Edits to a minibinder against an X-Tfes XVIPCD domain-containing protein

The starting design is a helical minibinder of 67 residues, set against the strands and loops of an X-Tfes XVIPCD domain-containing protein from Xanthomonadaceae. Every structure and binding outcome here comes from computational prediction, not from measurement.

Target sequence: MTHQQIGGKVEQLDTTNGRAFDATSERITASLLTLAKDNGLTRVDHVLLSDKTKDLPAAQTLFVVQGDPKDPAMLRAHMPTAEAAQRPVQDSFAQLESINQRLAQDRTQEQAVEQQRSQEQHQRGSVPSL

Starting design: GINPKKIIRKYRKFLKEIYKLYKKDREEYGMPEELAIADAANILSKELPNLSVKEKKEILELFFKQQ

Predicted structure:
């Protein structure tokens, strides 16, 4: 999952809605990259806009989807369109860096637990108790 | 084969909870219909993991029509 991949999906969405890819599109792309990463997506296959509701016009919410939108196993996340469009690109990259640090800490903790489990197995298998 | 009406009777309370979430997705967030149905089927899988995707959606769509 890359900035360029998501940017391509945002550009497709812009084209469908009669808009040029501009600075707002760049802000949305960075926001959606951060959203996807924070929600465990490893790729973004679709970027969708919300339907009209009784109380709200269409396009109030952005959705990112990994997989087929019709597949119950797909992953998705969403955020308000206005938030994605207004968040400065630099703030999105700073948030992404913080997310990456948290994910690295989680992996380190998982590795430490697995090493402890592996060491316990070796000790039980290699030295009989007297 | 499955009997959707028998499944709906057995799981009625659970299906009502799924319907509440589906309505929120549709009415509050404007989630596209296909995405909202797939999400509901994912939740239904917690109780009925062995049904096909088509069967899960059949049950959900039939139940939602009755609401």
């Amino acid at each position: 999952m890359t900035h360029q991949q998501i940017g391509g999906k945002v550009e497709q969405l812009d084209t469908t809605n009669g808009r040029a890819f501009d600075a707002t599109s760049e802000r949305i792309t960075a926001s959606l990259l951060t959203l996807a990463k924070d929600n465990g997506l490893t790729r973004v296959d679709h970027v969708l806009l919300s339907d009209k509701t009784k109380d709200l016009p269409a396009a109030q919410t952005l959705f990112v989807v990994q997989g087929d939108p019709k597949d119950p196993a797909m992953l998705r996340a969403h955020m308000p369109t206005a938030e994605a469009a207004q968040r400065p690109v630099q703030d999105s990259f700073a948030q992404l860096e913080s997310i990456n640090q948290r994910l690295a800490q989680d992996r380190t903790q998982e590795q430490a637990v697995e090493q402890q489990r592996s060491q316990e197995q070796h000790q039980r298998g290699s030295v009989p108790s007297l | 084969g499955i009997n959707p009406k028998k499944i709906i009777r057995k799981y009625r309370k659970f299906l009502k909870e799924i319907y509440k979430l589906y309505k929120k997705d549709r009415e509050e967030y404007g989630m596209p219909e296909e995405l909202a149905i797939a999400d509901a089927a994912n939740i239904l899988s917690k109780e009925l993991p062995n049904l096909s995707v088509k069967e899960k959606k059949e049950i959900l769509e039939l139940f939602f029509k009755q609401q």

On the binder's first helix, R26 forms a salt bridge with target D51, and Y29 rests against target H78. In the following loop, G30 makes a backbone-to-backbone hydrogen bond with D51, while M31 and P32 lie on target strand residue F63.

The binder's second helix sets L35 among target F63, V65, P69 and M74, and pairs D39 with target R76. It also follows a target loop, with E34 against P69 and K70, A38 against K70, and A41 and N42 against P72. From the third helix, V53 touches P72 and K57 hydrogen bonds to the backbone of K70.

All edits are to the binder. Each mutant is built from and compared with the incumbent, the best design so far.

Mutant 1. In the presence of G30S, P32K and A38R, predicted binding appears greatly diminished. The mutant has no reliable placement on the target, so its contacts cannot be read. The edits alter both the loop that meets target D51 and F63 and the small helical side chain facing K70. An arginine there could crowd or repel the lysine, but the three effects cannot be separated. The starting design remains the incumbent.

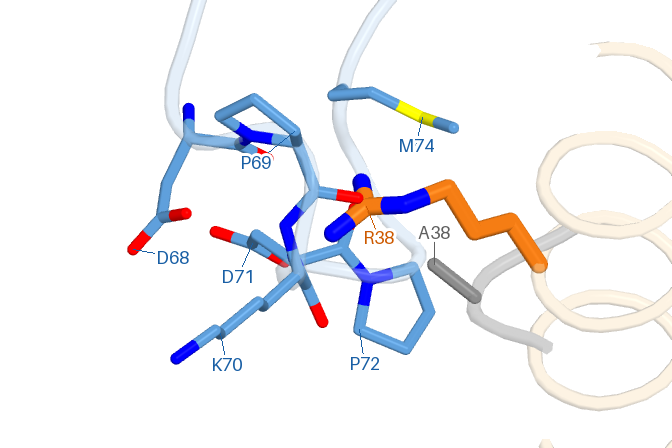
A38R, with the mutant laid onto the earlier pose near target P69, K70, D71 and P72; the old side chain is gray, the new one orange and the target's residues blue. In every panel, a dashed line is a polar contact in that particular model; only those that persist from model to model count as bonds in the text.

Mutant 2. Note: L35F is expected to weaken the complex severely. The phenylalanine keeps target V65, P69 and M74 and reaches H46 and L48, but leaves F63. Binder E34 and A38 come off K70, and A41 comes off P72. New contacts, including a salt bridge from binder D25 to target R76, do not compensate. The ring probably fits this hydrophobic patch less well than leucine and disturbs the seating of the helix. The edit is dropped.

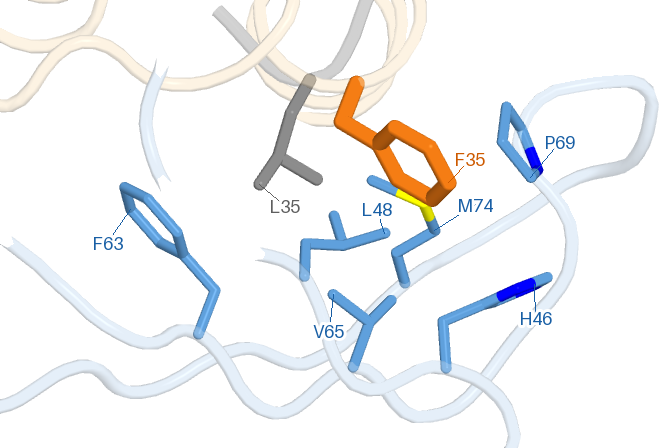
L35F among target H46, L48, F63, V65, P69 and M74.

Mutant 3. On the matter of E34M, N42Q and K57D, predicted binding suffers. M34 trades target K70 for H46 while keeping P69, and Q42 lets go of P72. D57 replaces the hydrogen bond to the K70 backbone with a salt bridge to its side chain. Binder Y29 also loses H78, and L35 loses P69. The new charge pair is evidently not enough to carry this combination, and the incumbent stands.

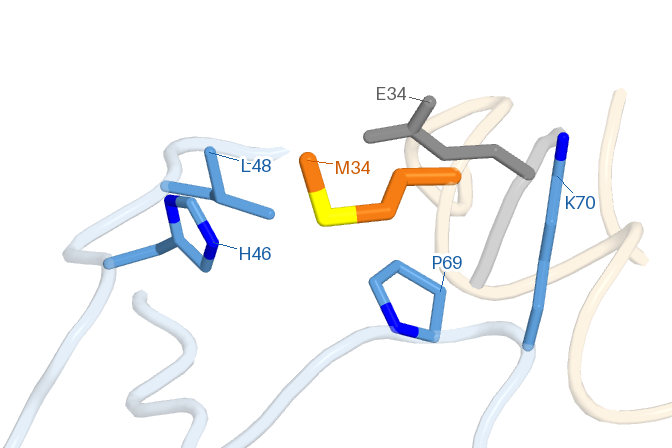
E34M beside target H46, L48, P69 and K70.

Mutant 4. With L35F, N42G and K57F together, modelled binding appears much diminished. F35 again moves from target F63 toward H46 and L48. G42 only grazes P72, and F57 leans on K70 with no side-chain donor for the old hydrogen bond. L35F alone gives a similarly large loss, so this says little about its companions. None is kept.

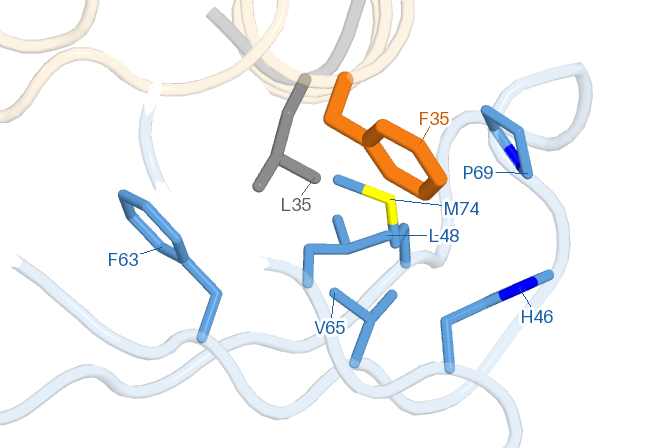
L35F in mutant 4, with target H46, L48, F63, V65, P69 and M74.

Mutant 5. Note: D39V is expected to strengthen the complex. The salt bridge from the second helix to target R76 gives way to valine packing against the same arginine. Binder N42 gains a hydrogen bond to the backbone of P72, while E34 slips off P69. Arginine offers a nonpolar stem as well as a charge, and a compact hydrophobic neighbour may use that surface without the cost of stripping water from an aspartate. This mutant becomes the incumbent.

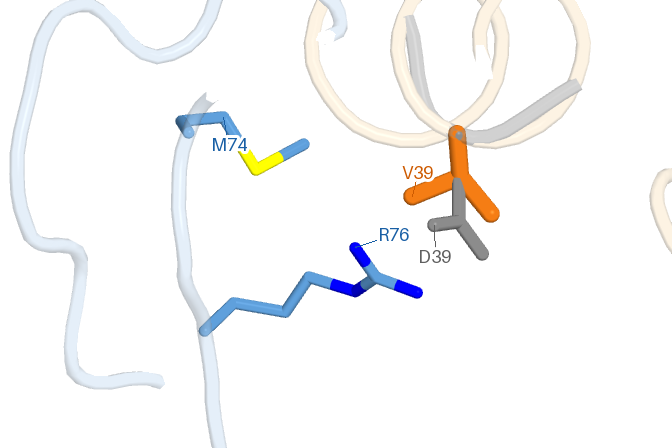
D39V next to target M74 and R76.

Mutant 6. As for L35F, N42G and E61R, predicted binding suffers heavily. F35 makes the same exchange of target F63 for H46 and L48, and binder P32 leaves F63 too. G42 retains a hydrogen bond with P72, now between backbones. Position 61, on the third helix, has no lasting target contact as either residue. The phenylalanine is the likeliest cause, and the incumbent is unchanged.

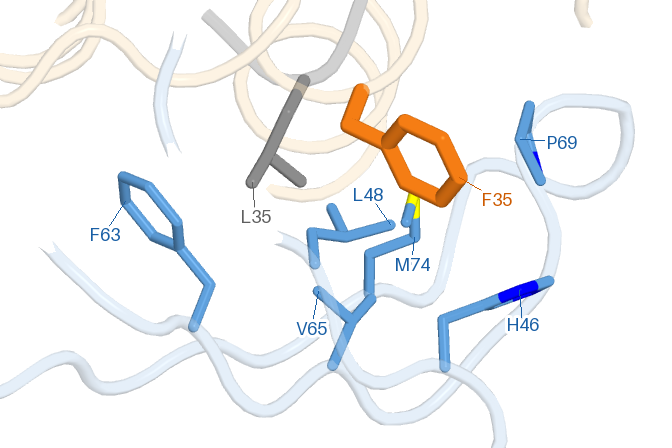
L35F in mutant 6, surrounded by target H46, L48, F63, V65, P69 and M74.

Mutant 7. In the presence of K5R, E28K and L35F, computed binding appears sharply diminished. On the first helix, position 5 stays clear of the target and position 28 only brushes L56, before and after. This time F35 keeps all of leucine's partners and adds L48 and R76, although binder P32 loses F63. Touching more residues need not mean fitting them better. The edits are discarded.

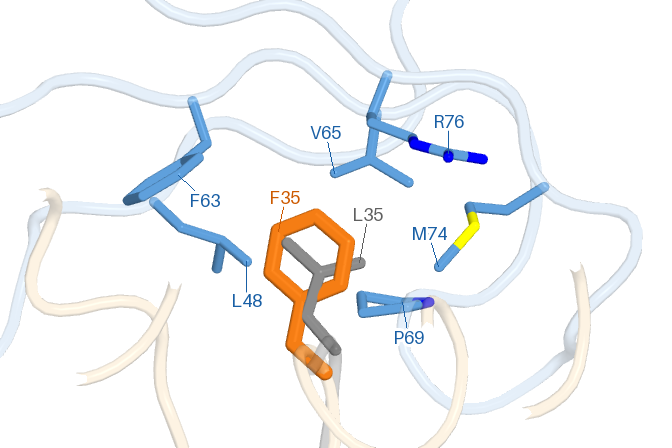
L35F in mutant 7, with target L48, F63, V65, P69, M74 and R76.

Mutant 8. Note: G30N is expected to weaken the complex greatly. The backbone hydrogen bond with target D51 survives, and the asparagine adds packing against T53, so the contacts do not explain the loss. Glycine tolerates backbone angles and close approaches that other residues find costly, and this loop may depend on that freedom. G30 stays.

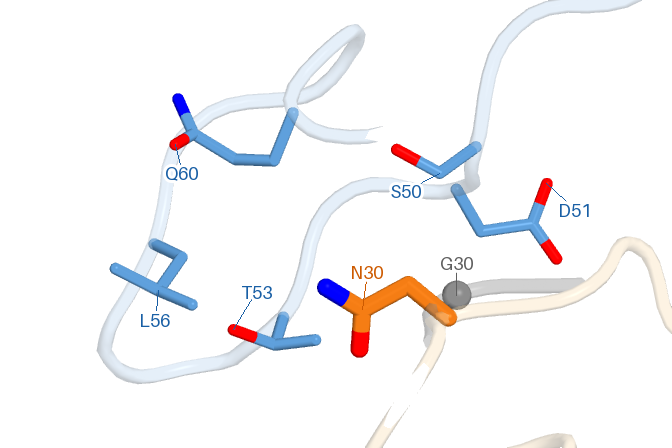
G30N near target S50, D51, T53, L56 and Q60.

Mutant 9. On the matter of L35F, now alone on the V39 incumbent, predicted binding suffers badly. As in mutant 2, the ring leaves target F63 for H46 and L48, and the second helix loses packing on K70 and P72. Valine at 39 does not make the larger residue acceptable, so L35 is retained.

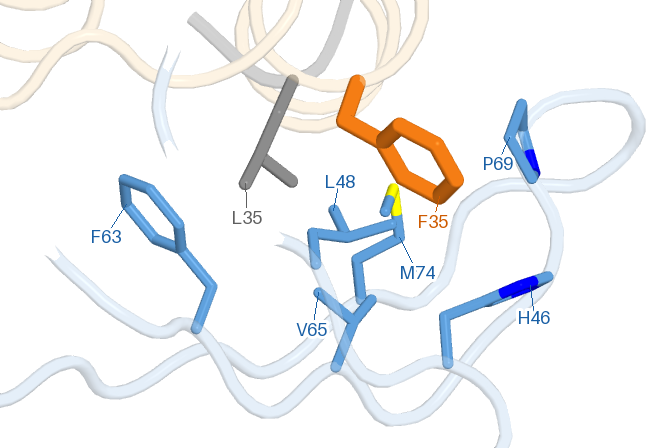
L35F in mutant 9, against target H46, L48, F63, V65, P69 and M74.

Mutant 10. With M31V, modelled binding appears strongly diminished. Valine still touches target F63, but binder Y29 loses H78 and L35 loses V65. The long, flexible methionine may fill space that a short, branched side chain cannot, helping to position the residues on either side of the loop. M31 is kept.

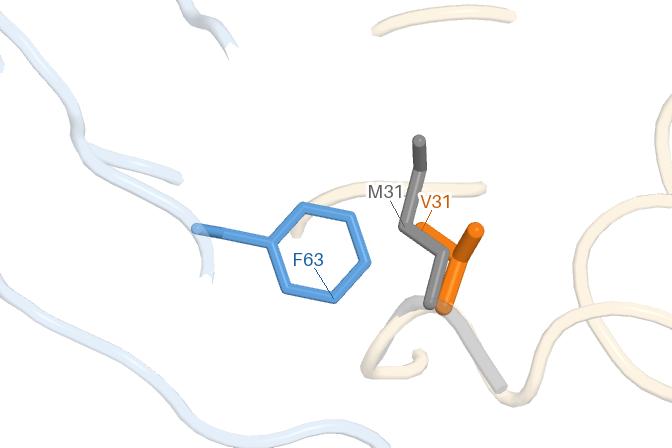
M31V beside target F63.

Mutant 11. Note: the combination of M31Y, P32K and A41N is expected to weaken the complex. Y31 stays on target F63 and adds a hydrogen bond to H78. K32 gives up F63 for a salt bridge with D51, and N41 touches P72 as alanine did. Meanwhile binder L35 loses V65, and K57 loses its bond to the K70 backbone. The polar gains seem not to repay these losses, though no single edit can be blamed. The incumbent stands.

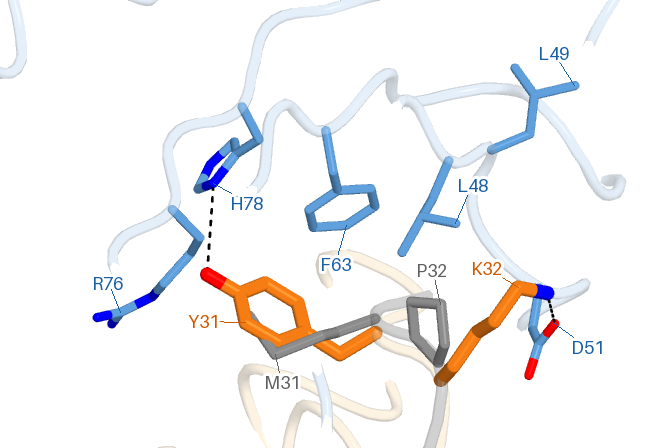
M31Y and P32K near target D51, F63, R76 and H78.

Mutant 12. As for E34G, predicted binding is essentially unaffected. The glutamate's packing on target K70 shrinks to a glancing contact with P69 and K70. That side chain therefore seems to contribute little on balance, despite lying beside an opposite charge. With no clear gain, the edit is not carried forward.

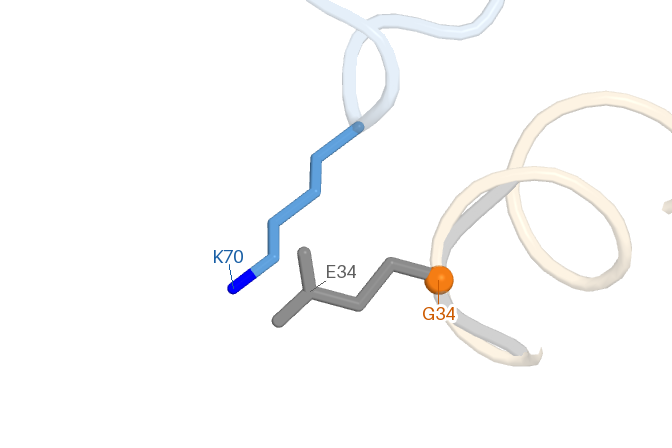
E34G next to target K70.

Mutant 13. In the presence of E33L, V39L and K57Q, predicted binding appears greatly diminished. The binder shifts on the target. L33, early in the second helix, gains a hydrogen bond from its backbone to target D51, which the glutamate hardly reached. L39 lies on M74 instead of R76, and Q57 loses the link to K70. Binder L35 also comes off P69 and M74. The longer side chain at 39 could contribute to the shift, but it is not tested alone. All three edits are dropped.

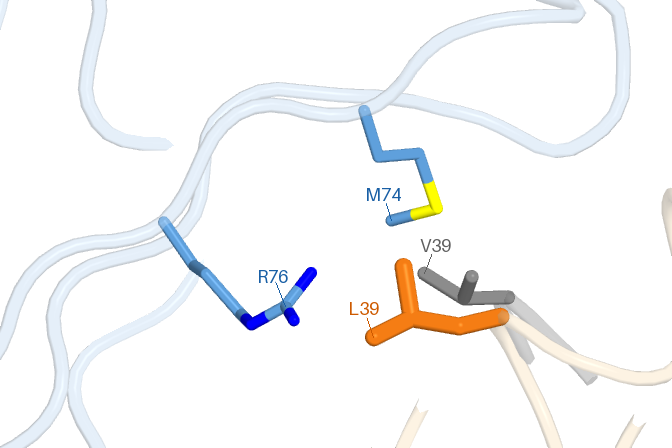
V39L near target M74 and R76, with the old binder laid onto the new pose.

Mutant 14. Note: the set Y29W, L35Q and K57M is expected to weaken the complex severely. W29 keeps target H78 and adds F63. Q35 touches only L48 and V65, giving up F63, P69 and M74, and M57 skims P69 with no hydrogen bond to K70. A polar amide in the hydrophobic patch is a plausible cause, although the other edits may share in the loss. The incumbent is unchanged.

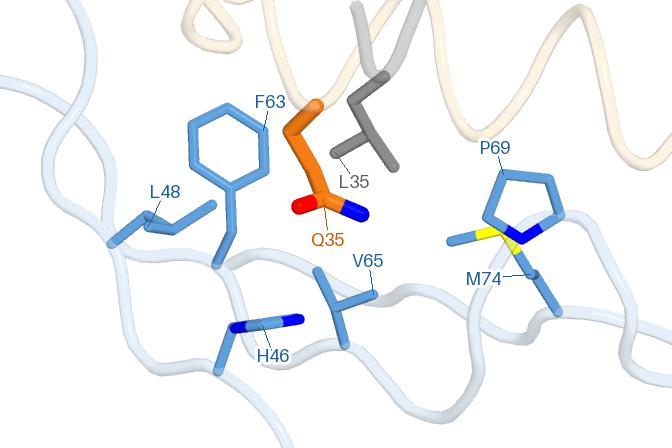
L35Q among target H46, L48, F63, V65, P69 and M74.

Mutant 15. On the matter of V39F, computed binding suffers heavily. Phenylalanine packs against target R76 as valine does, and binder M31 and L35 now reach R76 as well. No lost contact accounts for the result. It suggests that hydrophobicity alone is insufficient at 39 and that the ring is too bulky there. V39 stays.

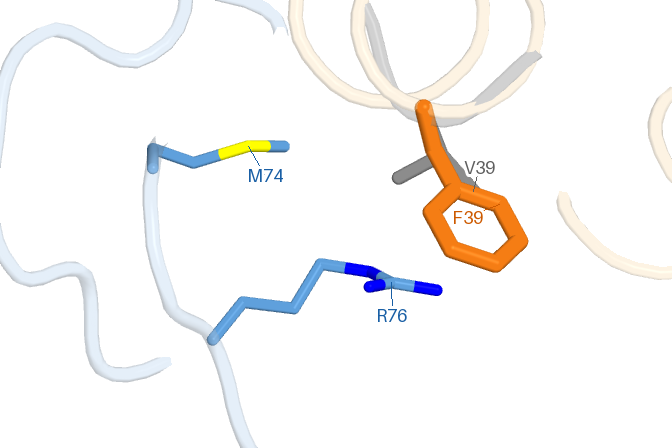
V39F beside target M74 and R76.

Mutant 16. In the presence of Y29F, E34Y and N42G, predicted binding appears enhanced. F29 keeps its packing on target H78, and its backbone gains a hydrogen bond to T61. Y34 covers P69 as well as K70, and an aromatic face suits a proline ring and a lysine stem. G42 gives up the asparagine's hydrogen bond and most of its contact with P72, which are apparently dispensable here. The gain belongs to the three edits jointly, and all pass into the new incumbent.

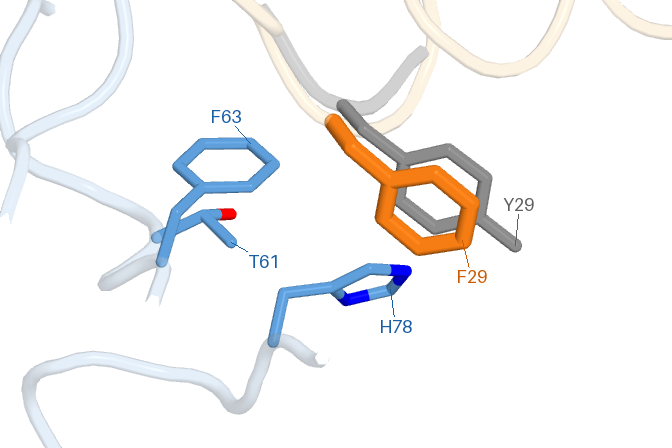
Y29F with target T61, F63 and H78.

Mutant 17. Note: the combination of F29N, L35T and V39Q is expected to weaken the complex greatly. N29 loses the bond to target T61 and makes only faint contact with H78 and its surroundings. T35 hydrogen bonds to the P69 backbone and keeps M74, but leaves F63 and V65. Q39 stays against R76 and hydrogen bonds to it, while losing the M74 contact that valine has in this incumbent. The new polar bonds seem a poor exchange for the nonpolar packing, and the edits are rejected.

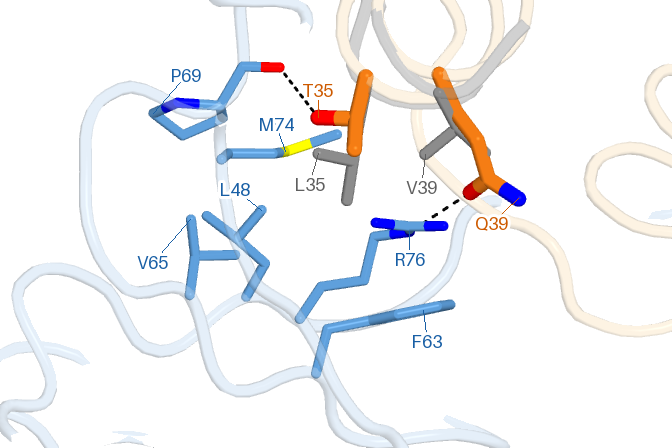
L35T and V39Q near target F63, V65, P69, M74 and R76.

The best design overall is mutant 16, which carries Y29F, E34Y, D39V and N42G. Its interface is modelled with confidence, and it is predicted to bind far better than the starting design.

Final design: GINPKKIIRKYRKFLKEIYKLYKKDREEFGMPEYLAIAVAAGILSKELPNLSVKEKKEILELFFKQQ

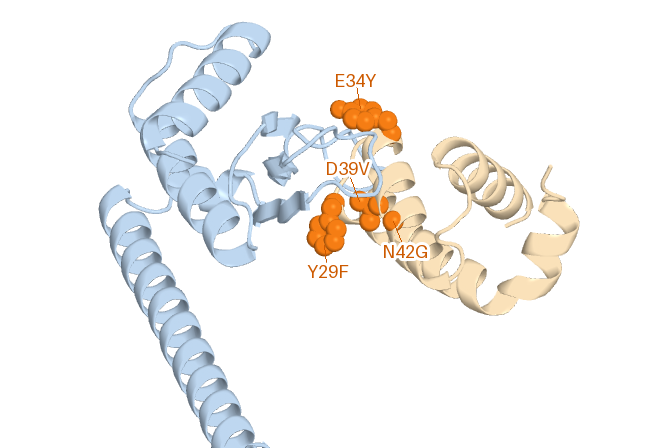
The whole final complex, with the target pale blue, the binder pale orange and the side chains that differ from the start as orange spheres.

For this target, the predictions favor well-fitted nonpolar packing. Binder position 35 does best as leucine, against target F63, V65, P69 and M74. Phenylalanine there is costly in every background tried, and glutamine and threonine appear only in much poorer mutants. Position 39, against M74 and R76, favors compact valine over both a salt-bridging aspartate and a bulky phenylalanine.

In the binder's loop, the predictions favor glycine at 30, bonded to the target D51 backbone, and methionine at 31 on F63. Asparagine and valine, respectively, are to be avoided. The best design also has F29 on target H78 and Y34 over P69 and K70, both supported only in combination, while positions 34 and 42 can each accept glycine.

Binder P32 on F63, the small A38 and A41 along the K70 to P72 loop, and the K57 bond to the K70 backbone are sensible to preserve, though none is edited alone. The R26 salt bridge to D51 and the V53 contact with P72 remain in the final design but are untested. The predictions give no reason to trade close packing for extra bulk, salt bridges or hydrogen bonds.